Mutating a nanobody against a HalOD1 domain protein

The target was a HalOD1 output domain-containing protein from Salinigranum, possibly a single domain of it, and the binder was a 121-residue nanobody. Structures and effects on binding were predicted, not measured, and are presumably reasonable guesses.

Target sequence: MNTTGTAHVRQDDTVLVTRSFTDEQPSKSILHAFAELDVDLFGTEELLADVVDPDALDELLRTADGRIRASMVLWDHPVVVTSDVVRVFDPATDGE

Starting nanobody: QVQLVESGGGSVQAGGSLRLSCAASGYTSNIFLMAWFRQAPGKGDERVAVIVRSTGSANYADSVKGRFTISQDNAKNTVYLQMNSLKPEDTALYYCASLSWDPFGKPHTNWGQGTQVTVSS

A model of the two together, with the target as the first chain:
Amino acid sequence: MNTTGTAHVRQDDTVLVTRSFTDEQPSKSILHAFAELDVDLFGTEELLADVVDPDALDELLRTADGRIRASMVLWDHPVVVTSDVVRVFDPATDGE
Amino acid sequence: QVQLVESGGGSVQAGGSLRLSCAASGYTSNIFLMAWFRQAPGKGDERVAVIVRSTGSANYADSVKGRFTISQDNAKNTVYLQMNSLKPEDTALYYCASLSWDPFGKPHTNWGQGTQVTVSS
């Protein structure tokens, strides 16, 4: 149902933003999803590239034809991205 | 590489309105977000409003929701802050910021010098 295609969606899977995209690279769509949140990215030193190779991510998802999803933690938020959807989750108590 | 110049600040009585402008120049094609921040005397910086250049989506601090509106004119590389129903608590140095981003680059924040807004009782 709502967890199709992810093995790492945790019990605290409150979704803060869901962003559908077309004709946009998944790596760029992740940035747009965070821009919709009240997360202060100004002055940040953490890069998407510190977490995942953006070109490799974009190529993988482009060629997977919707069958692959990537999961990561970026800017203290869990993120799930496919070839056409990004979800950003609540950073709640992920240390459990 | 991005230069930000604010204008439109000044003094106004409580209940009044002001419109701030922030003009961006230089390498503006990679700007992803524009924002307004403020620094009141004796307080830390507060992000007042942010706008996504490509979509026009905006977010606001709770303290200004319903009173302030951020907008943009991308043809002029300019972002605006319309401030209505001003209160003495809104007195601050208002400055804009831009965030540039690309897949291979570090996010780069540029800061303006600011324009003073003073709201008297």

The target's site included a helix bearing L31, H32, A35 and E36, followed by a loop mixing acidic D38, D40, E45 and E46 with hydrophobic V39, L41 and F42. Numbering runs sequentially along each chain, without an antibody scheme. Every mutation below is in the nanobody, and the parent is the best design so far.

The first design, L33F+A97L, enlarged residues in CDR1 and CDR3. Their original contacts were unknown, since the starting nanobody had no reliable placement on the target. The calculation disfavored the pair. Placement remained uncertain, leaving no structural explanation.

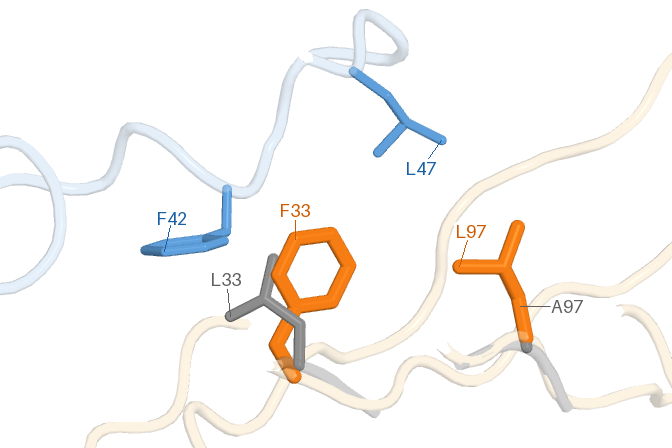
L33F+A97L near target F42 and L47, with the old binder laid onto the new pose, old side chains gray, new ones orange and target residues blue. Only one of the repeated predictions is pictured each time, with dashes for its possible hydrogen bonds; a bond that most other predictions lack is treated as absent in the text.

L33Y+P107A began from the same unplaced parent and was disfavored. With an aromatic side chain in CDR1 and one proline fewer in CDR3, the nanobody still found no dependable orientation.

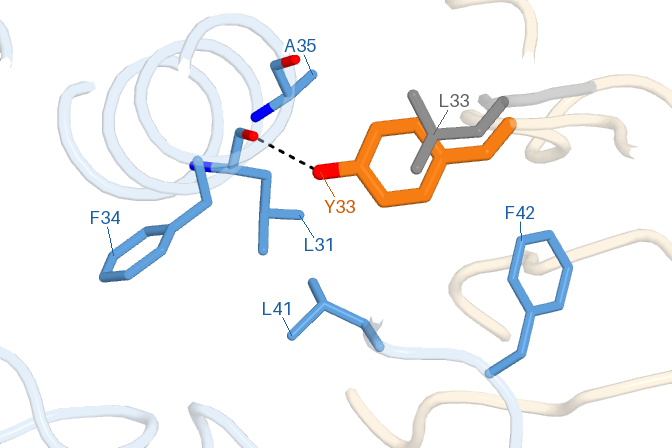
L33Y beside target L31, F34, A35, L41 and F42.

F104H+G105D made two CDR3 residues, also without known partners, more polar. This design was favored and became the parent. The nanobody now settled on the site, although H104 had no consistent contact and D105 only grazed target L47. The pair may have acted through the shape of the loop.

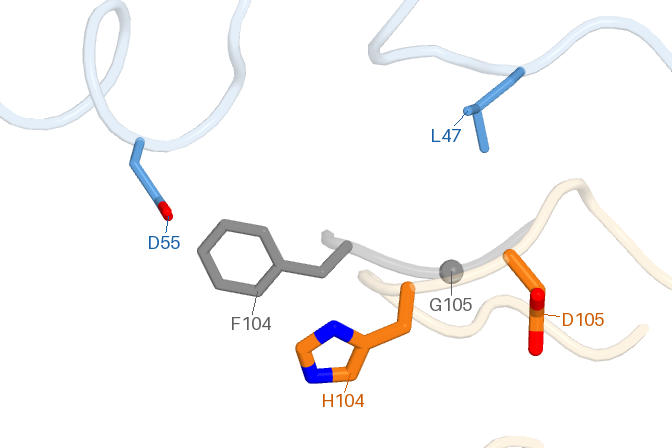
F104H+G105D with target L47 and D55.

F32E+L99G replaced F32, which lay against target L31, H32 and A35, and L99, which lay against target L41 and F42. The calculation disfavored it, and the placement became uncertain. Exchanging two hydrophobic side chains for a charge and a glycine probably removed too much packing.

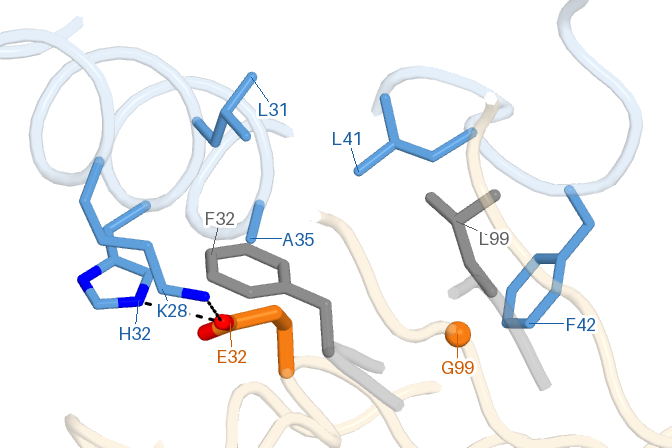
F32E+L99G with target K28, L31, H32, A35, L41 and F42.

In T55D+P107I, the original threonine brushed target R19 and H32, while the proline rested on target T44. The design was disfavored and had no trustworthy binding geometry. Losing the proline may have loosened CDR3, but the two mutations could not be separated.

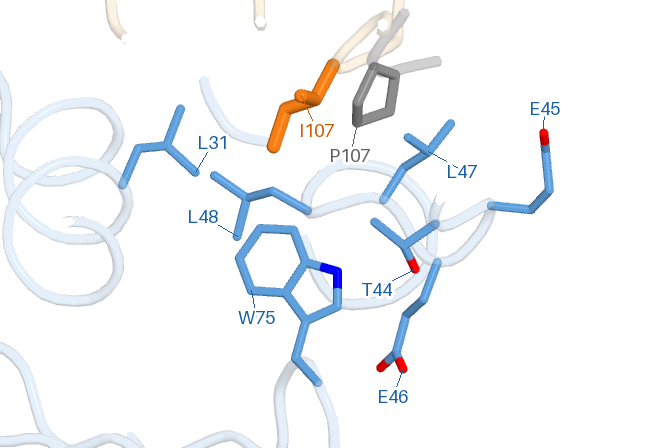
P107I near target L31, T44 to L48 and W75.

W101F+T109Y altered a tryptophan touching target L31 and a threonine that met target F42 and hydrogen-bonded to the target's G43 backbone. This combination was disfavored. No reliable complex emerged, so the contacts could not reveal which mutation mattered.

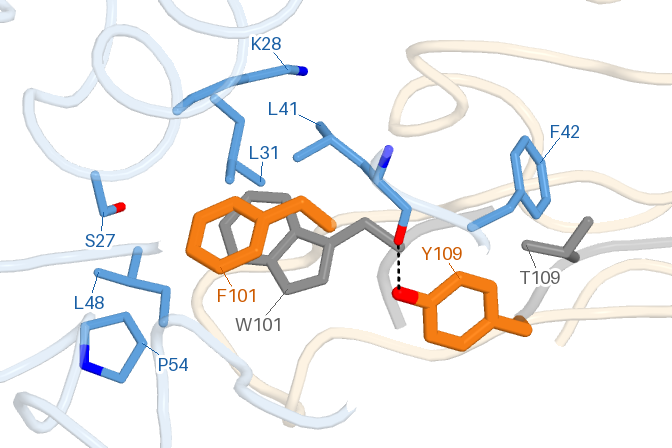
W101F+T109Y with target residues including L31, L41 and F42.

L99S+D105S changed the leucine on target L41 and F42 and the aspartate skimming target L47. The calculation disfavored the result and could not place it with confidence. Serine, like glycine earlier, was probably too small to cover that hydrophobic patch.

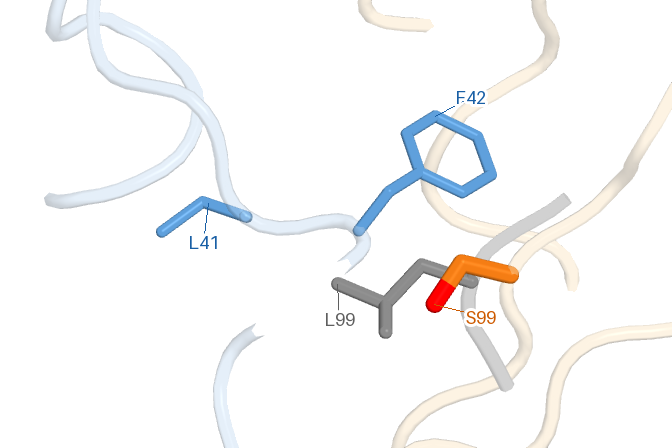
L99S beside target L41 and F42.

F32L changed only the phenylalanine lying on target L31, H32 and A35. It was strongly favored and was carried forward. Leucine kept all three partners, while nanobody V52 and T55 gained packing on target E36, and nanobody R47 moved its salt bridge from target D38 to D40. The smaller hydrophobic side chain perhaps let the nanobody seat more closely against the helix.

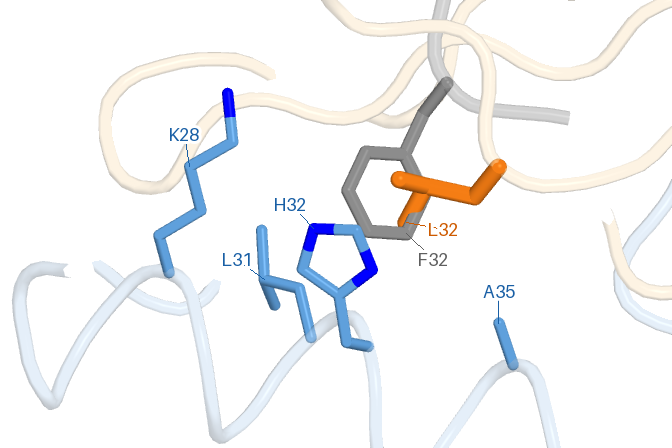
F32L with target K28, L31, H32 and A35.

N59D+D105N altered two residues with only glancing contacts, to target D38 and L47 respectively. The calculation strongly disfavored it. N105 still grazed L47, but D59 put a negative charge near D38, a likely source of repulsion. Nanobody R47 also switched back from target D40 to D38.

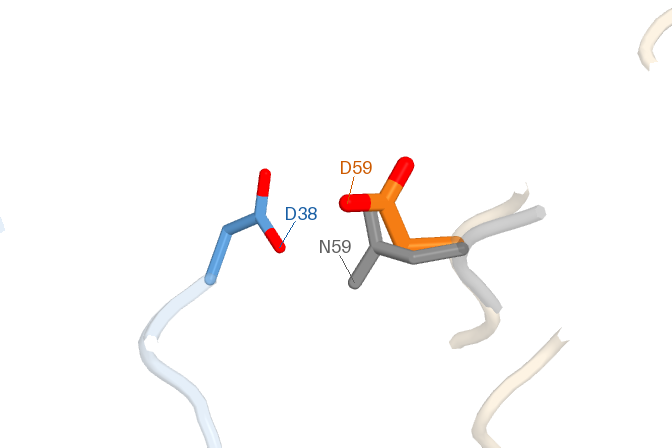
N59D beside target D38.

N59L+P107G replaced the asparagine near target D38 and the proline, which in this parent rested on target T44 and E46. It was strongly disfavored. L59 pressed against D38, a poor chemical match, and G107 kept no consistent contact. The glycine may have cost both packing and loop rigidity.

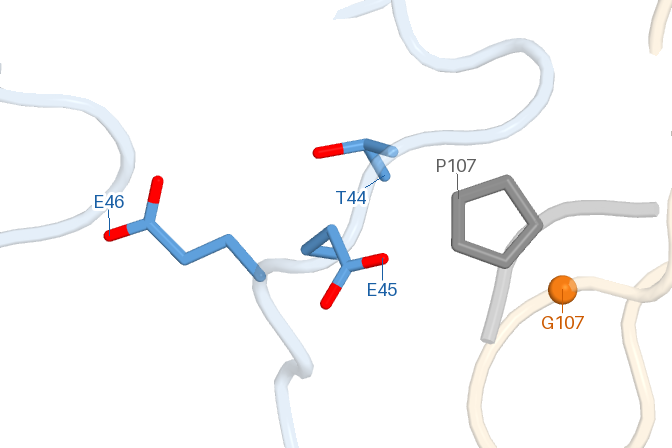
P107G with target T44, E45 and E46.

L33M+W101F involved two well-connected residues. L33 touched target A35, L41 and F42, while W101 touched target L31, L41, E46 and W75 and hydrogen-bonded to the E46 backbone. The pair was heavily disfavored. M33 retained only F42, and F101 only L31 and W75, so thinner packing and the missing hydrogen bond plausibly contributed.

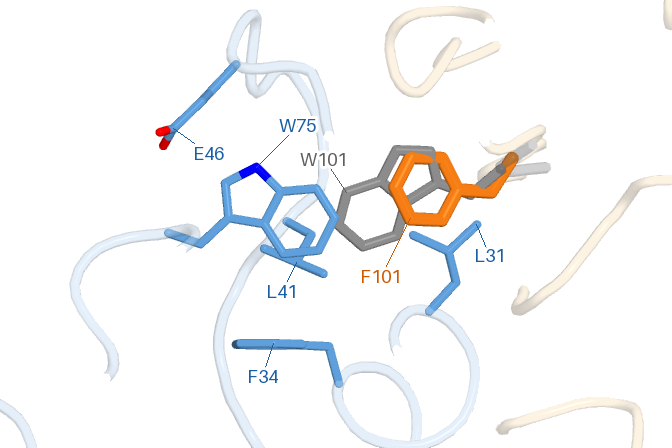
W101F with target L31, F34, L41, E46 and W75.

L33W+L99I changed two leucines that shared target L41 and F42, with L33 also reaching target A35. The calculation strongly disfavored this design. W33 gained a hydrogen bond to that alanine's backbone, but both new residues lost L41, and nanobody A35, V50 and A97 lost target F42. The altered shapes may have disturbed the fit around F42.

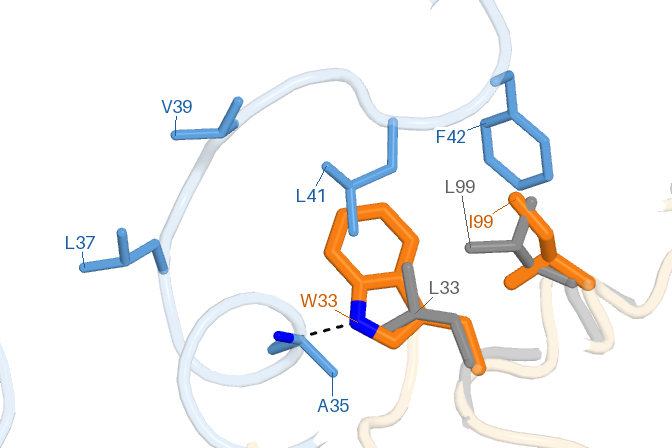
L33W+L99I with target A35, L37, V39, L41 and F42.

L33Q+S57R replaced the leucine on target A35, L41 and F42 and a CDR2 serine with no regular partner. It was favored and became the new parent. Q33 still packed on L41 and F42 and hydrogen-bonded to the target backbone at A35, D38, V39 and L41. R57 bonded to the backbone of target E36, and nanobody S54 also gained a hydrogen bond to E36. Glutamine's flexible amide seemed well suited to this exposed backbone, although neither mutation was tested alone.

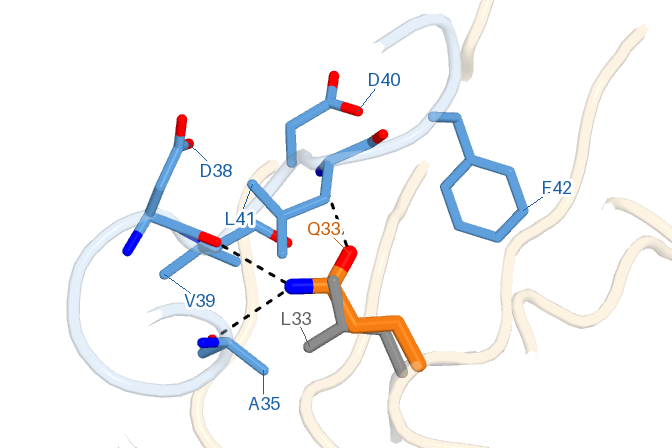
L33Q with target A35 and D38 to F42.

W101F+K106R changed the tryptophan held among target L31, L41, E46 and W75, along with a lysine lying on target E45 and L47. It was strongly disfavored. F101 kept just L31 and W75, R106 kept just L47, and nanobody Q33 lost its bonds to target D38 and V39, suggesting that the disturbance spread beyond CDR3.

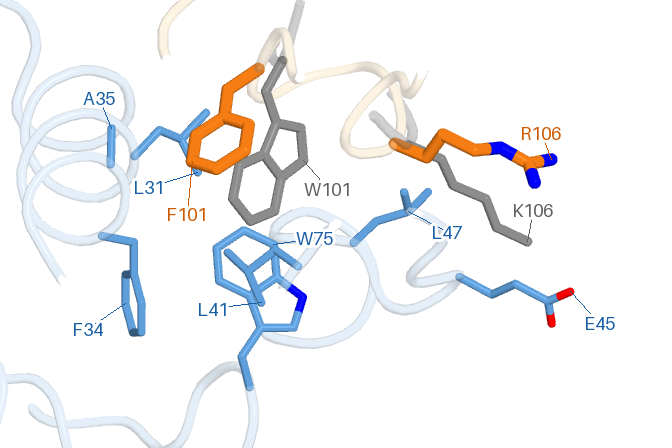
W101F+K106R with target residues including L31, E45, L47 and W75.

S54T added a methyl group to the serine hydrogen-bonded to target E36. The calculation disfavored it. T54 merely brushed target R19, H32 and E36, and nanobody Q33 lost its bond to target D38. The branched side chain probably could not present its hydroxyl as serine had.

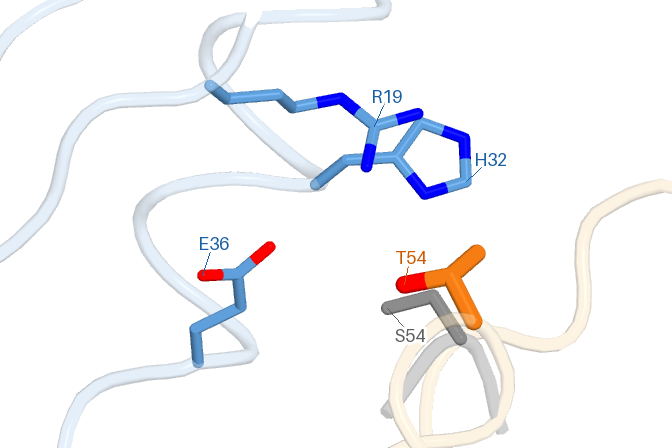
S54T with target R19, H32 and E36.

S54T+S98G combined that mutation at the E36 contact with a change to a serine lightly touching target F42. This design was strongly disfavored. G98 still skimmed F42, but T54 lost E36 entirely, and nanobody Q33 lost its bonds to target D38, V39 and L41. Glycine may have compounded the damage by loosening CDR3.

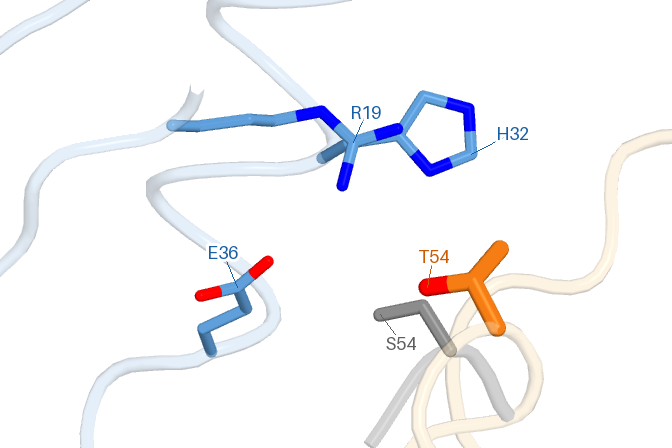
S54T near target R19, H32 and E36.

W101F on its own replaced the tryptophan that packed on target L31, L41, E46 and W75 and bonded to the E46 backbone. The calculation strongly disfavored it. F101 still packed on target L31, L41 and W75, and added target A35, but lost E46, while nanobody Q33 again released target D38 and V39. Hydrophobic contact evidently did not suffice, probably because phenylalanine lacks tryptophan's reach and its hydrogen-bonding ring NH.

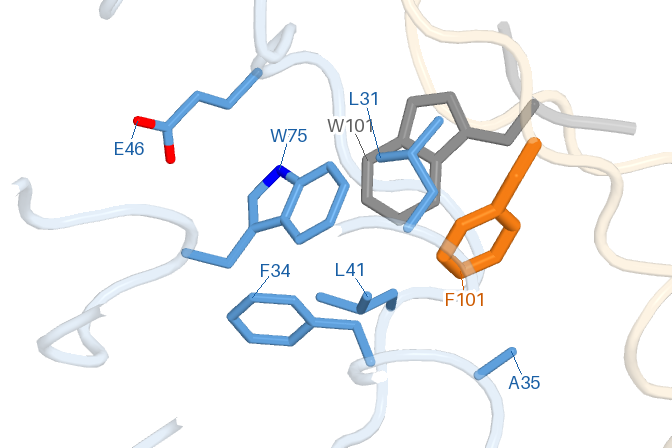
W101F among target L31, F34, A35, L41, E46 and W75.

W101F+H108V changed the same tryptophan together with a histidine that had no stable target contact. It was strongly disfavored, and the nanobody shifted on the site. V108 found no regular partner, F101 held only target L31, and nanobody Q33 lost its bonds to target D38, V39 and L41. Valine apparently did nothing to offset the missing tryptophan.

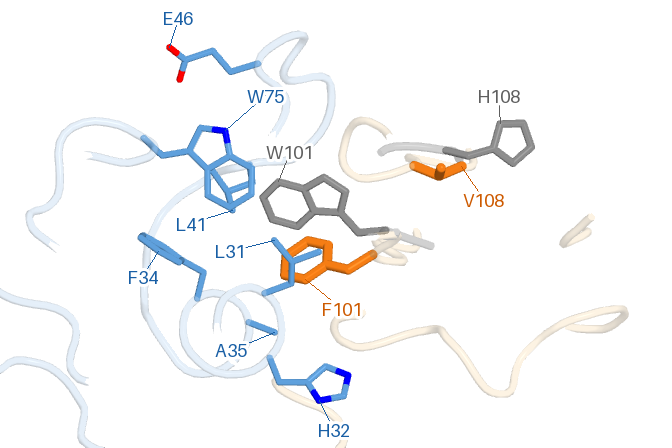
W101F+H108V with target residues including L31, L41, E46 and W75.

The best design overall was therefore F32L+L33Q+S57R+F104H+G105D. The calculation strongly favored it over the starting nanobody and modelled its interface with confidence.

Final nanobody: QVQLVESGGGSVQAGGSLRLSCAASGYTSNILQMAWFRQAPGKGDERVAVIVRSTGRANYADSVKGRFTISQDNAKNTVYLQMNSLKPEDTALYYCASLSWDPHDKPHTNWGQGTQVTVSS

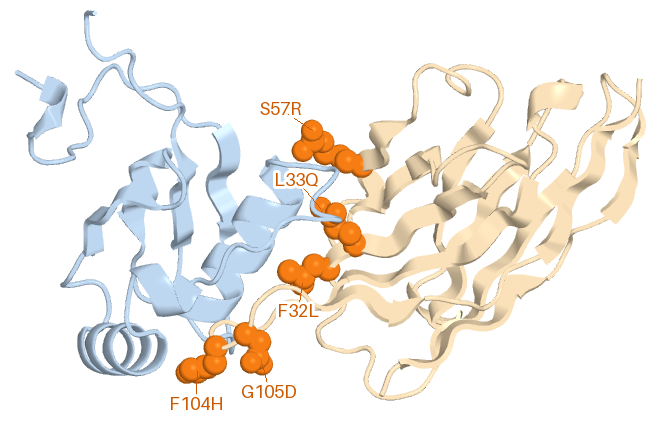
The final complex, with the target pale blue, the binder pale orange and side chains that differ from the start as orange spheres.

For this target, the predictions favored a binder that enclosed target F42 with hydrophobic side chains, including nanobody F37, V50, A97 and L99. They preferred leucine at binder position 32 against the target helix, and tryptophan at 101 to span target L31, L41 and W75 while bonding to the E46 backbone. Polar anchors in the best design came from nanobody Q33 on the target's backbone between A35 and L41, S54 and R57 on target E36, R47 on target D40, and H104 on target D55.

The clearest mutations to avoid were W101F and S54T, each disfavored alone. On the weaker evidence of paired mutations, the predictions also argued against aromatic residues or methionine at binder position 33, aspartate or leucine at 59 beside target D38, and replacing nanobody L99 or P107.